The binder covers a largely helical surface of a bacterial MarR family transcriptional regulator. One part of this surface is an arginine-bearing helix that runs into a short loop. It is flanked on one side by a helix of mixed charge, and on the other by a helix that presents acidic side chains alongside proline, isoleucine and glutamine.

Target sequence: MLNLFVAAARVRRKIEKVCGEYDLQFSHYNVLRILRGVHPDGHPRREIMERMLDPSPDVTRLIDKLADRGIVRRSESPEDRRVTIHTITDQGLRLLEEMDPEIQAVHHWFDGRVSDRDLQHLSRICEGIYADYEVND

Starting binder sequence: SREEDERRLEEAESLAEQIRVLLRKNDPADFAELERLLDEAFSILSGVENKKSKDYNNMYYLIKDKQNFFLFQVRKAQ

Predicted structure:
């Protein structure tokens, strides 16, 4: 149990360091990837919350920062004007594209510490533990 | 070759668009086809020779984010 916490914290730290180079927190990065998954469509706030790795009571503030930077935009749902739809912008997509190879380097760093066979076992073990979070790989 | 890699990435992009259209419908009748399209997209990407290129990484993560969205739809439909 403790070893899993340490390992996860080390992986998260490396990803947070990449995010910091782009003036993002991990939660901002998580939101952007969720929105890229449905691009060019978007999500209302509740759908974003349901998909996040870490539940956040302040998703609105997270999204406000992304909107202020022009990497997320808001629009009204044509079906219900009280519902706001959040969409990743072209600027947000280009930001993720700049980050993708650096995130891949973190994955390579991790993969270099385990054999391919052990990585397959670890992946199944982790998927069994966090099945609810698989959508955010 | 570089030309073969470019062709594979274009094929993956075409599959990503087909996947997006089906994901937008959010119809469980499409789940088997979505799984097939995702498997095909990753199979094409596995054949790319230069996996260090920016274009490869961008396409890989684009497809991966769509796979994550699909898996969430499947779980929610259960």
């Amino acid at each position: 149990m403790l070893n899993l916490f340490v390992a996860a914290a080390r992986v998260r730290r490396k990803i947070e360091k990449v995010c910091g180079e782009y003036d993002l927190q991990f939660s901002h990065y998580n939101v952007l990837r969720i929105l890229r998954g449905v691009h060019p469509d978007g999500h209302p706030r509740r759908e974003i919350m349901e998909r996040m790795l870490d539940p956040s009571p302040d998703v609105t503030r997270l999204i406000d920062k992304l909107a202020d930077r022009g990497i997320v935009r808001r629009s009204e749902s044509p079906e219900d004007r009280r519902v706001t739809i959040h969409t990743i912008t072209d600027q947000g997509l280009r930001l993720l594209e700049e980050m993708d190879p650096e995130i891949q380097a973190v994955h390579h760093w991790f993969d270099g510490r385990v054999s391919d066979r052990d990585l397959q076992h670890l992946s199944r073990i982790c998927e069994g533990i966090y099945a609810d979070y698989e959508v955010n790989d | 070759s570089r030309e073969e890699d470019e062709r594979r990435l274009e094929e993956a992009e075409s599959l990503a668009e087909q996947i997006r259209v089906l994901l937008r419908k959010n119809d469980p009748a499409d789940f088997a086809e979505l799984e097939r399209l995702l498997d095909e997209a990753f199979s094409i990407l596995s054949g790319v020779e230069n996996k260090k290129s920016k274009d490869y990484n961008n396409m890989y993560y684009l497809i991966k984010d769509k796979q994550n969205f699909f898996l969430f739809q499947v779980r929610k439909a259960q």

The binder has 78 residues and lays its third helix across this surface, while its first helix reaches the loop around the target's Asp41. All structures here are modelled, so every effect on binding is a prediction rather than a measurement. Each mutant carries one replacement in the binder and is compared with the running best, initially the starting design.

## Phenylalanine in place of Arg24

Arg24, in the binder's first helix, rests against the target's Asp41 and forms a salt bridge with it. With phenylalanine here, computed binding goes down. The mutant cannot be placed reliably on the target, but a bulky nonpolar ring is probably a poor neighbor for a carboxylate.

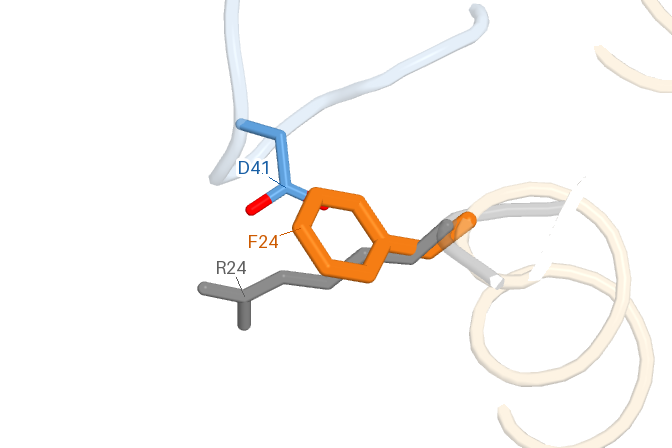
Phenylalanine in place of Arg24 near the target's Asp41, with the old side chain gray, the new one orange and the target's residues blue. Only one of the repeated predictions is pictured each time, with dashes for its possible hydrogen bonds; the text goes by what most predictions agree on, which may be fewer bonds.

## Glutamine in place of Asp65

Asp65, midway along the binder's third helix, forms salt bridges with the target's Arg33 and Arg36. The glutamine mutant is predicted to bind far more weakly, and its position on the target is uncertain. A neutral amide can form hydrogen bonds, but presumably cannot stand in for a negative charge between these arginines.

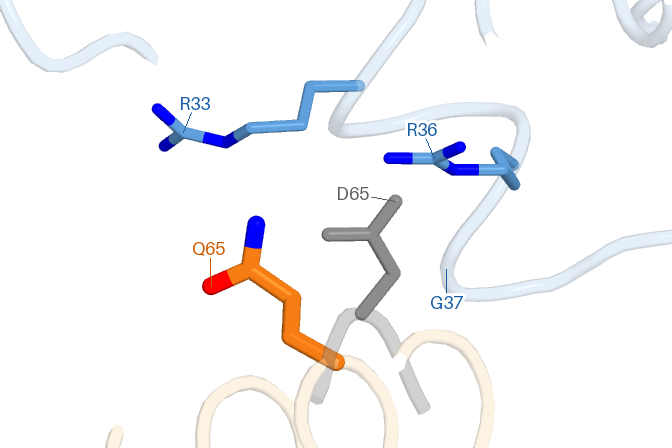
Glutamine in place of Asp65, with the target's Arg33, Arg36 and Gly37.

## Methionine in place of Lys76

Near the end of the third helix, the binder's Lys76 pairs with the target's Glu47 and Glu50. Methionine here is computed to be unfavorable. No dependable bound structure emerges, though the likely cost is the lost charge: methionine has much of lysine's reach but cannot form a salt bridge.

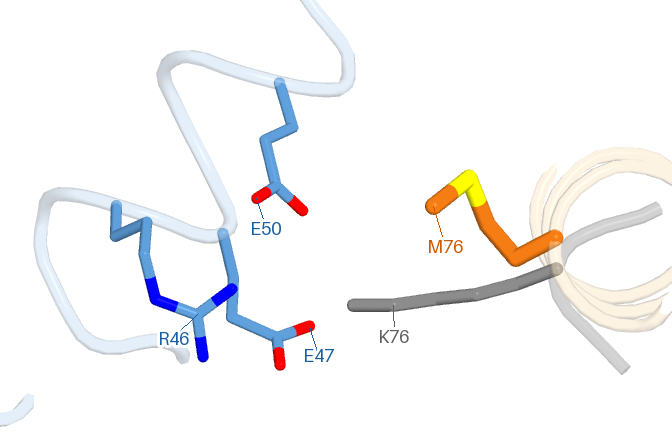
Methionine in place of Lys76, with the target's Arg46, Glu47 and Glu50.

## Arginine in place of Tyr61

Tyr61, in the binder's third helix, lies against the target's Asp100, Ile103, Gln104 and His107, hydrogen-bonding to Gln104 and His107. With arginine, the modelled interaction gets much weaker. The new contacts are uncertain, but a charged guanidinium group may be costly to bury in this partly nonpolar patch, even with an aspartate nearby.

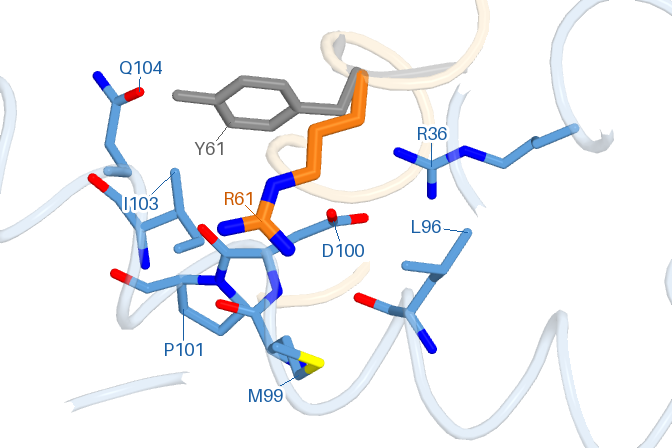
Arginine in place of Tyr61, laid onto the earlier design's pose, with target residues including Asp100, Ile103 and Gln104.

## Proline in place of Leu71

The binder's Leu71 belongs to the third helix but makes no lasting contact with the target. The proline mutant underperforms in silico by a wide margin and has no well-defined binding mode. Proline lacks the backbone amide hydrogen that a helix needs, so it probably distorts the segment carrying most of the interface.

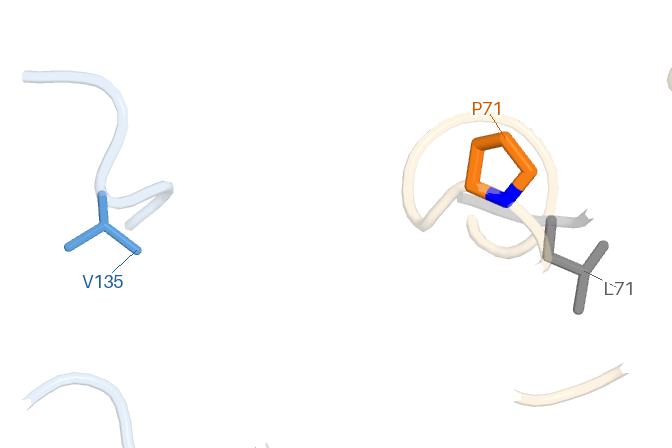
Proline in place of Leu71, with the target's Val135.

## Serine in place of Lys66

Lys66, in the binder's third helix, only grazes the target's Arg36, Gly37 and His39. Computed binding goes down sharply with serine, and the arrangement of the complex becomes uncertain. Such light contacts do not explain so large a loss, although serine's low helix propensity may contribute.

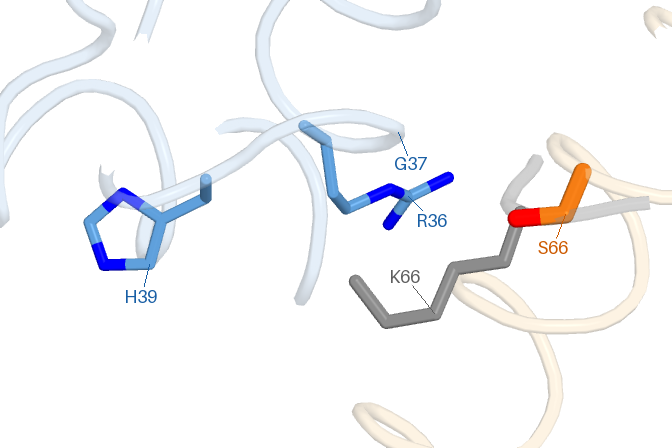
Serine in place of Lys66, with the target's Arg36, Gly37 and His39.

## Asparagine in place of Lys64

On the same helix, the binder's Lys64 brushes the target's Arg33 and Asp137. Asparagine leaves computed binding about the same and is not carried forward. It hydrogen-bonds to Arg33, while a salt bridge between the binder's Lys54 and the target's Glu98 disappears, so gain and loss may cancel.

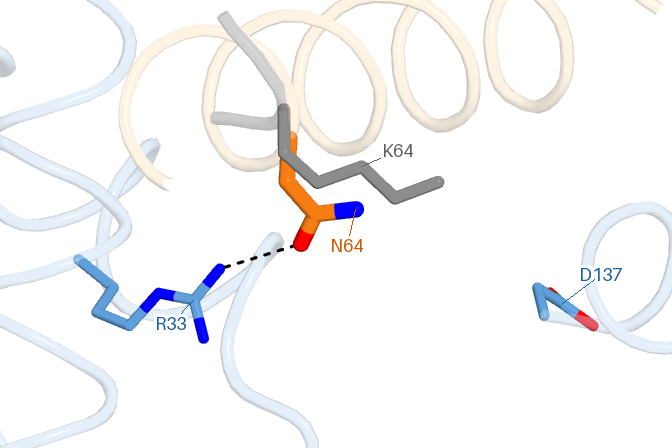
Asparagine in place of Lys64, with the target's Arg33 and Asp137.

## Isoleucine in place of Phe72

Phe72, late in the binder's third helix, leans on the target's Glu50 and Arg51. The isoleucine mutant is predicted to bind more weakly. Its contacts cannot be assigned with confidence, but a shorter, branched side chain plausibly covers these long target side chains less well than a flat ring.

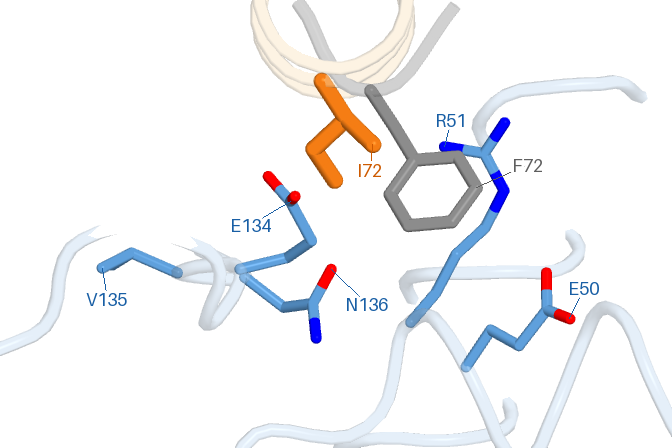
Isoleucine in place of Phe72, with target residues including Glu50 and Arg51.

## Isoleucine in place of Leu71

This replacement returns to the binder's Leu71, which has no regular partner on the target. Isoleucine is computed to be neutral, and the starting design remains the running best. The new residue also makes no steady contact, and the binder's Lys54 loses its salt bridge to the target's Glu98 at no evident cost. Set beside proline, this suggests that position 71 matters mainly for keeping the helix intact.

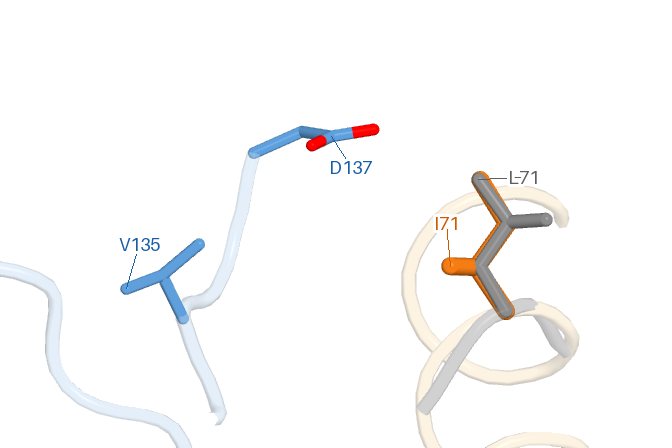
Isoleucine in place of Leu71, with the target's Val135 and Asp137.

## Isoleucine in place of Asn57

Early in the third helix, the binder's Asn57 sits against the target's Asp100, Pro101 and Gln104. The isoleucine mutant is predicted to bind far more tightly and becomes the running best. It touches the same residues, so the gain probably lies in the quality of the contact. A hydrocarbon side chain suits the proline ring and avoids the cost of stripping water from an amide that had no hydrogen bond to the target.

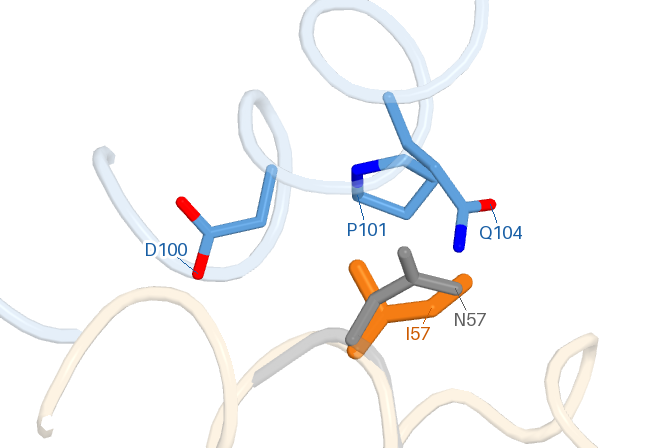
Isoleucine in place of Asn57, with the target's Asp100, Pro101 and Gln104.

## Glutamine in place of Arg20

Arg20, in the binder's first helix, contacts the target's Pro40 and forms a salt bridge with Asp41. With glutamine the modelled interaction gets stronger, and the replacement joins Ile57 in the running best. Gln20 settles against the target's Val38 and His39, hydrogen-bonding to Asp41 and the Val38 backbone. The binder's Lys66 also gains a hydrogen bond to the His39 backbone. A smaller, neutral residue seems to let the loop fit more closely.

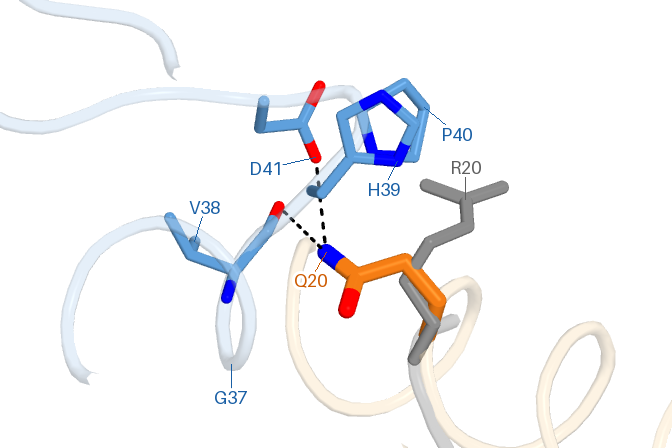
Glutamine in place of Arg20, with the target's residues from Gly37 to Asp41.

## Alanine in place of Phe69

In the running best, Phe69 of the third helix contacts the target's Gly37, Val38, His43 and Arg51. The alanine mutant outperforms that design in silico and becomes the running best, retaining Gln20 and Ile57. Ala69 only skims Gly37 and Val38, so the contacts alone do not explain the gain. The ring may have been crowding this part of the target.

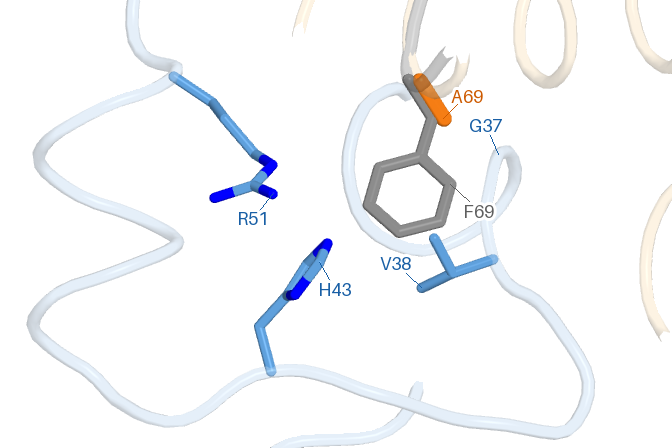
Alanine in place of Phe69, with the target's Gly37, Val38, His43 and Arg51.

## Glutamine in place of Arg24

The binder's Arg24 still forms its salt bridge with the target's Asp41. Computed binding holds steady with glutamine, and arginine is retained. Gln24 stays against Asp41 without the charge pairing. Polarity may therefore matter more here than charge, although the phenylalanine mutant was made in a different background.

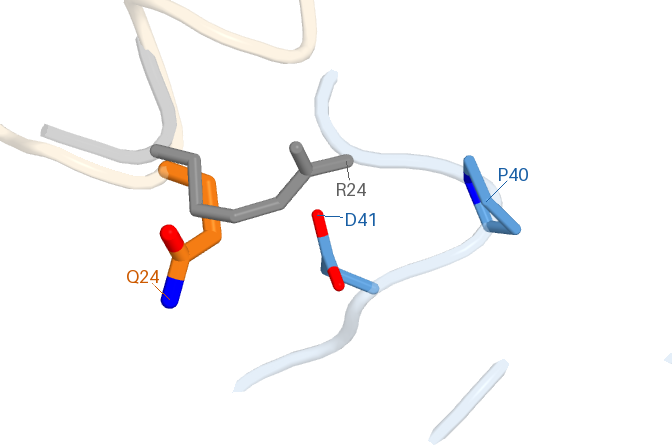
Glutamine in place of Arg24, with the target's Pro40 and Asp41.

## Tyrosine in place of Asn58

Asn58, in the binder's third helix, touches the target's Glu97. The tyrosine mutant is predicted to bind about equally well and is not kept. The larger side chain finds no partner beyond Glu97, and the binder's Asp55 now lies near that glutamate, where repulsion could offset any benefit.

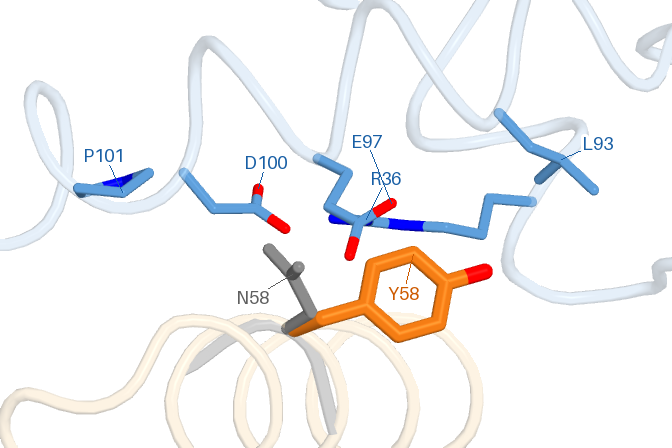
Tyrosine in place of Asn58, with target residues including Leu93, Glu97 and Asp100.

## Phenylalanine in place of Arg75

Toward the end of the third helix, the binder's Arg75 makes marginal contact with the target's Glu134. Phenylalanine performs on a par in silico, so the running best stands. The ring lies against the target's Asp132 and Tyr133, but packing at this edge of the interface apparently adds little.

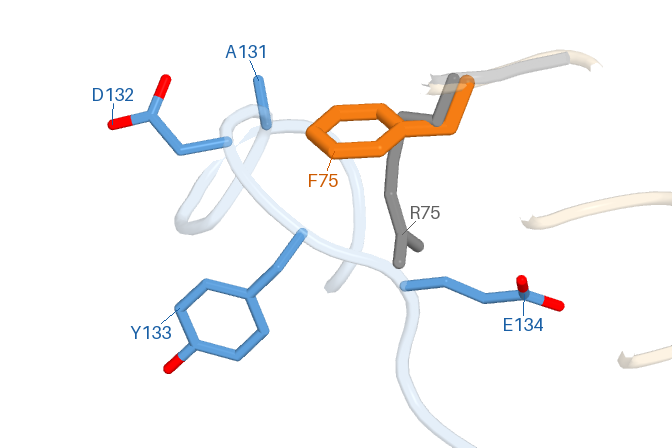
Phenylalanine in place of Arg75, with the target's residues from Ala131 to Glu134.

## Leucine in place of Tyr61

The binder's Tyr61 still covers the target's Asp100, Ile103, Gln104 and His107, with a hydrogen bond to His107. With leucine the modelled interaction is essentially unchanged, and tyrosine stays. Leu61 keeps only the Asp100 contact, which suggests that the ring and its hydrogen bond are dispensable in this background. Given the earlier arginine result, the position appears to favor an uncharged, hydrophobic side chain.

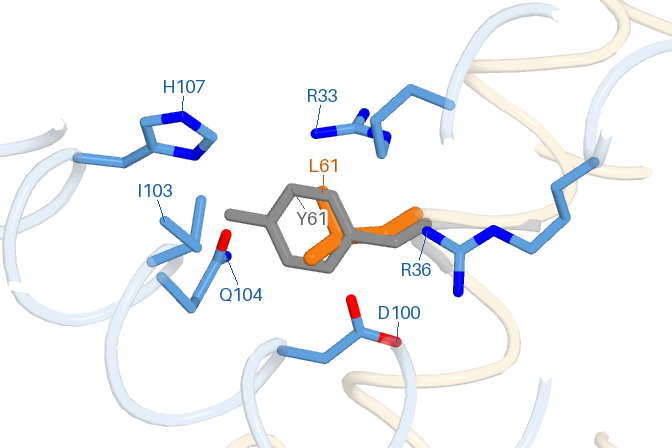
Leucine in place of Tyr61, with target residues including Asp100, Ile103, Gln104 and His107.

## Serine in place of Gln20

The binder's Gln20 lies against the target's Val38 and His39 and hydrogen-bonds to Asp41 and the Val38 backbone. Serine makes little difference to computed binding and is not adopted. It hydrogen-bonds to the His39 backbone instead, consistent with a site that suits neutral polar residues smaller than arginine.

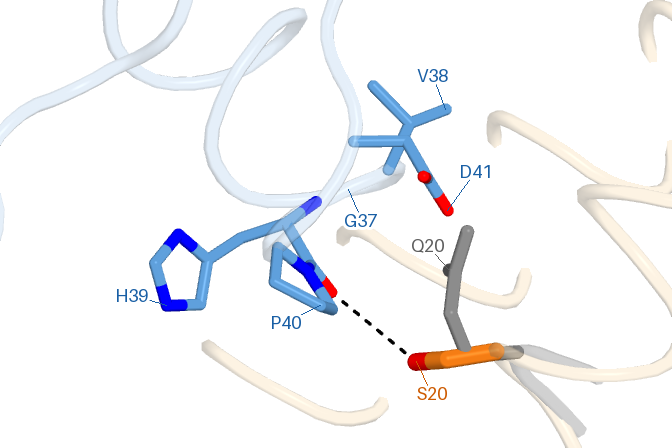
Serine in place of Gln20, with the target's residues from Gly37 to Asp41.

## Histidine in place of Arg75

The binder's Arg75 only just reaches the target's Glu134. Histidine here is computed to be neither favorable nor unfavorable, and arginine remains. The new contact with Glu134 is similarly faint, and together with the phenylalanine mutant this points to a permissive position.

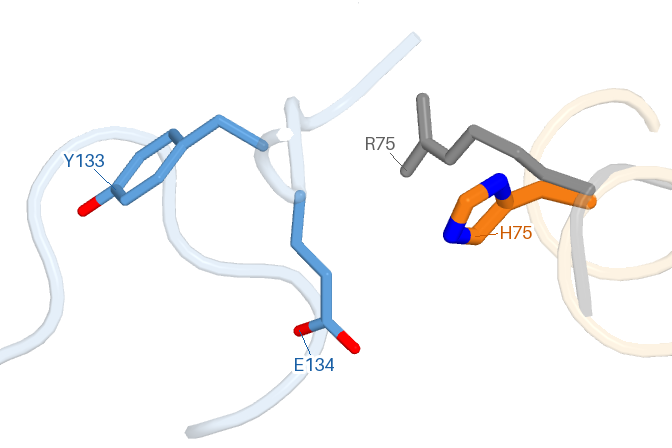
Histidine in place of Arg75, with the target's Tyr133 and Glu134.

## What the target asks of a binder

The best design of the series has glutamine in place of Arg20, isoleucine in place of Asn57 and alanine in place of Phe69. It is predicted to bind far more tightly than the starting design, with a confidently modelled interface.

Final binder sequence: SREEDERRLEEAESLAEQIQVLLRKNDPADFAELERLLDEAFSILSGVENKKSKDYINMYYLIKDKQNAFLFQVRKAQ

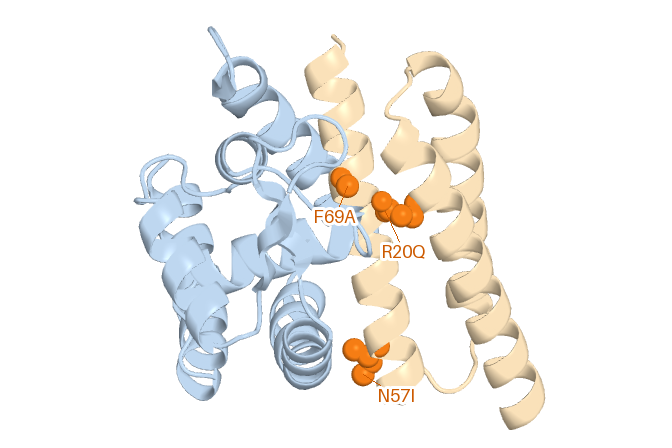
The whole final complex, with the target pale blue, the binder pale orange and the side chains that differ from the start as orange spheres.

The predictions favor an unbroken third helix with hydrophobic residues facing the target's stretch from Asp100 to His107: isoleucine at 57, which gives the largest computed gain, and tyrosine or leucine at 61. They also favor matched charges, with the binder's Asp65 against the target's Arg33 and Arg36, and its Lys76 against the target's Glu50. Position 72 does better with phenylalanine than isoleucine over the target's Glu50 and Arg51, whereas position 69 does better with alanine than phenylalanine.

At the target's loop, the models favor glutamine or serine at binder position 20, arginine or glutamine at 24, and lysine at 66, which in the final design hydrogen-bonds to the backbone of the target's Gly37 and His39. Binder positions 58, 64 and 75 tolerate the replacements tried. The predictions argue against neutralizing 65 or 76, and against phenylalanine at 24, arginine at 61, serine at 66 and proline at 71.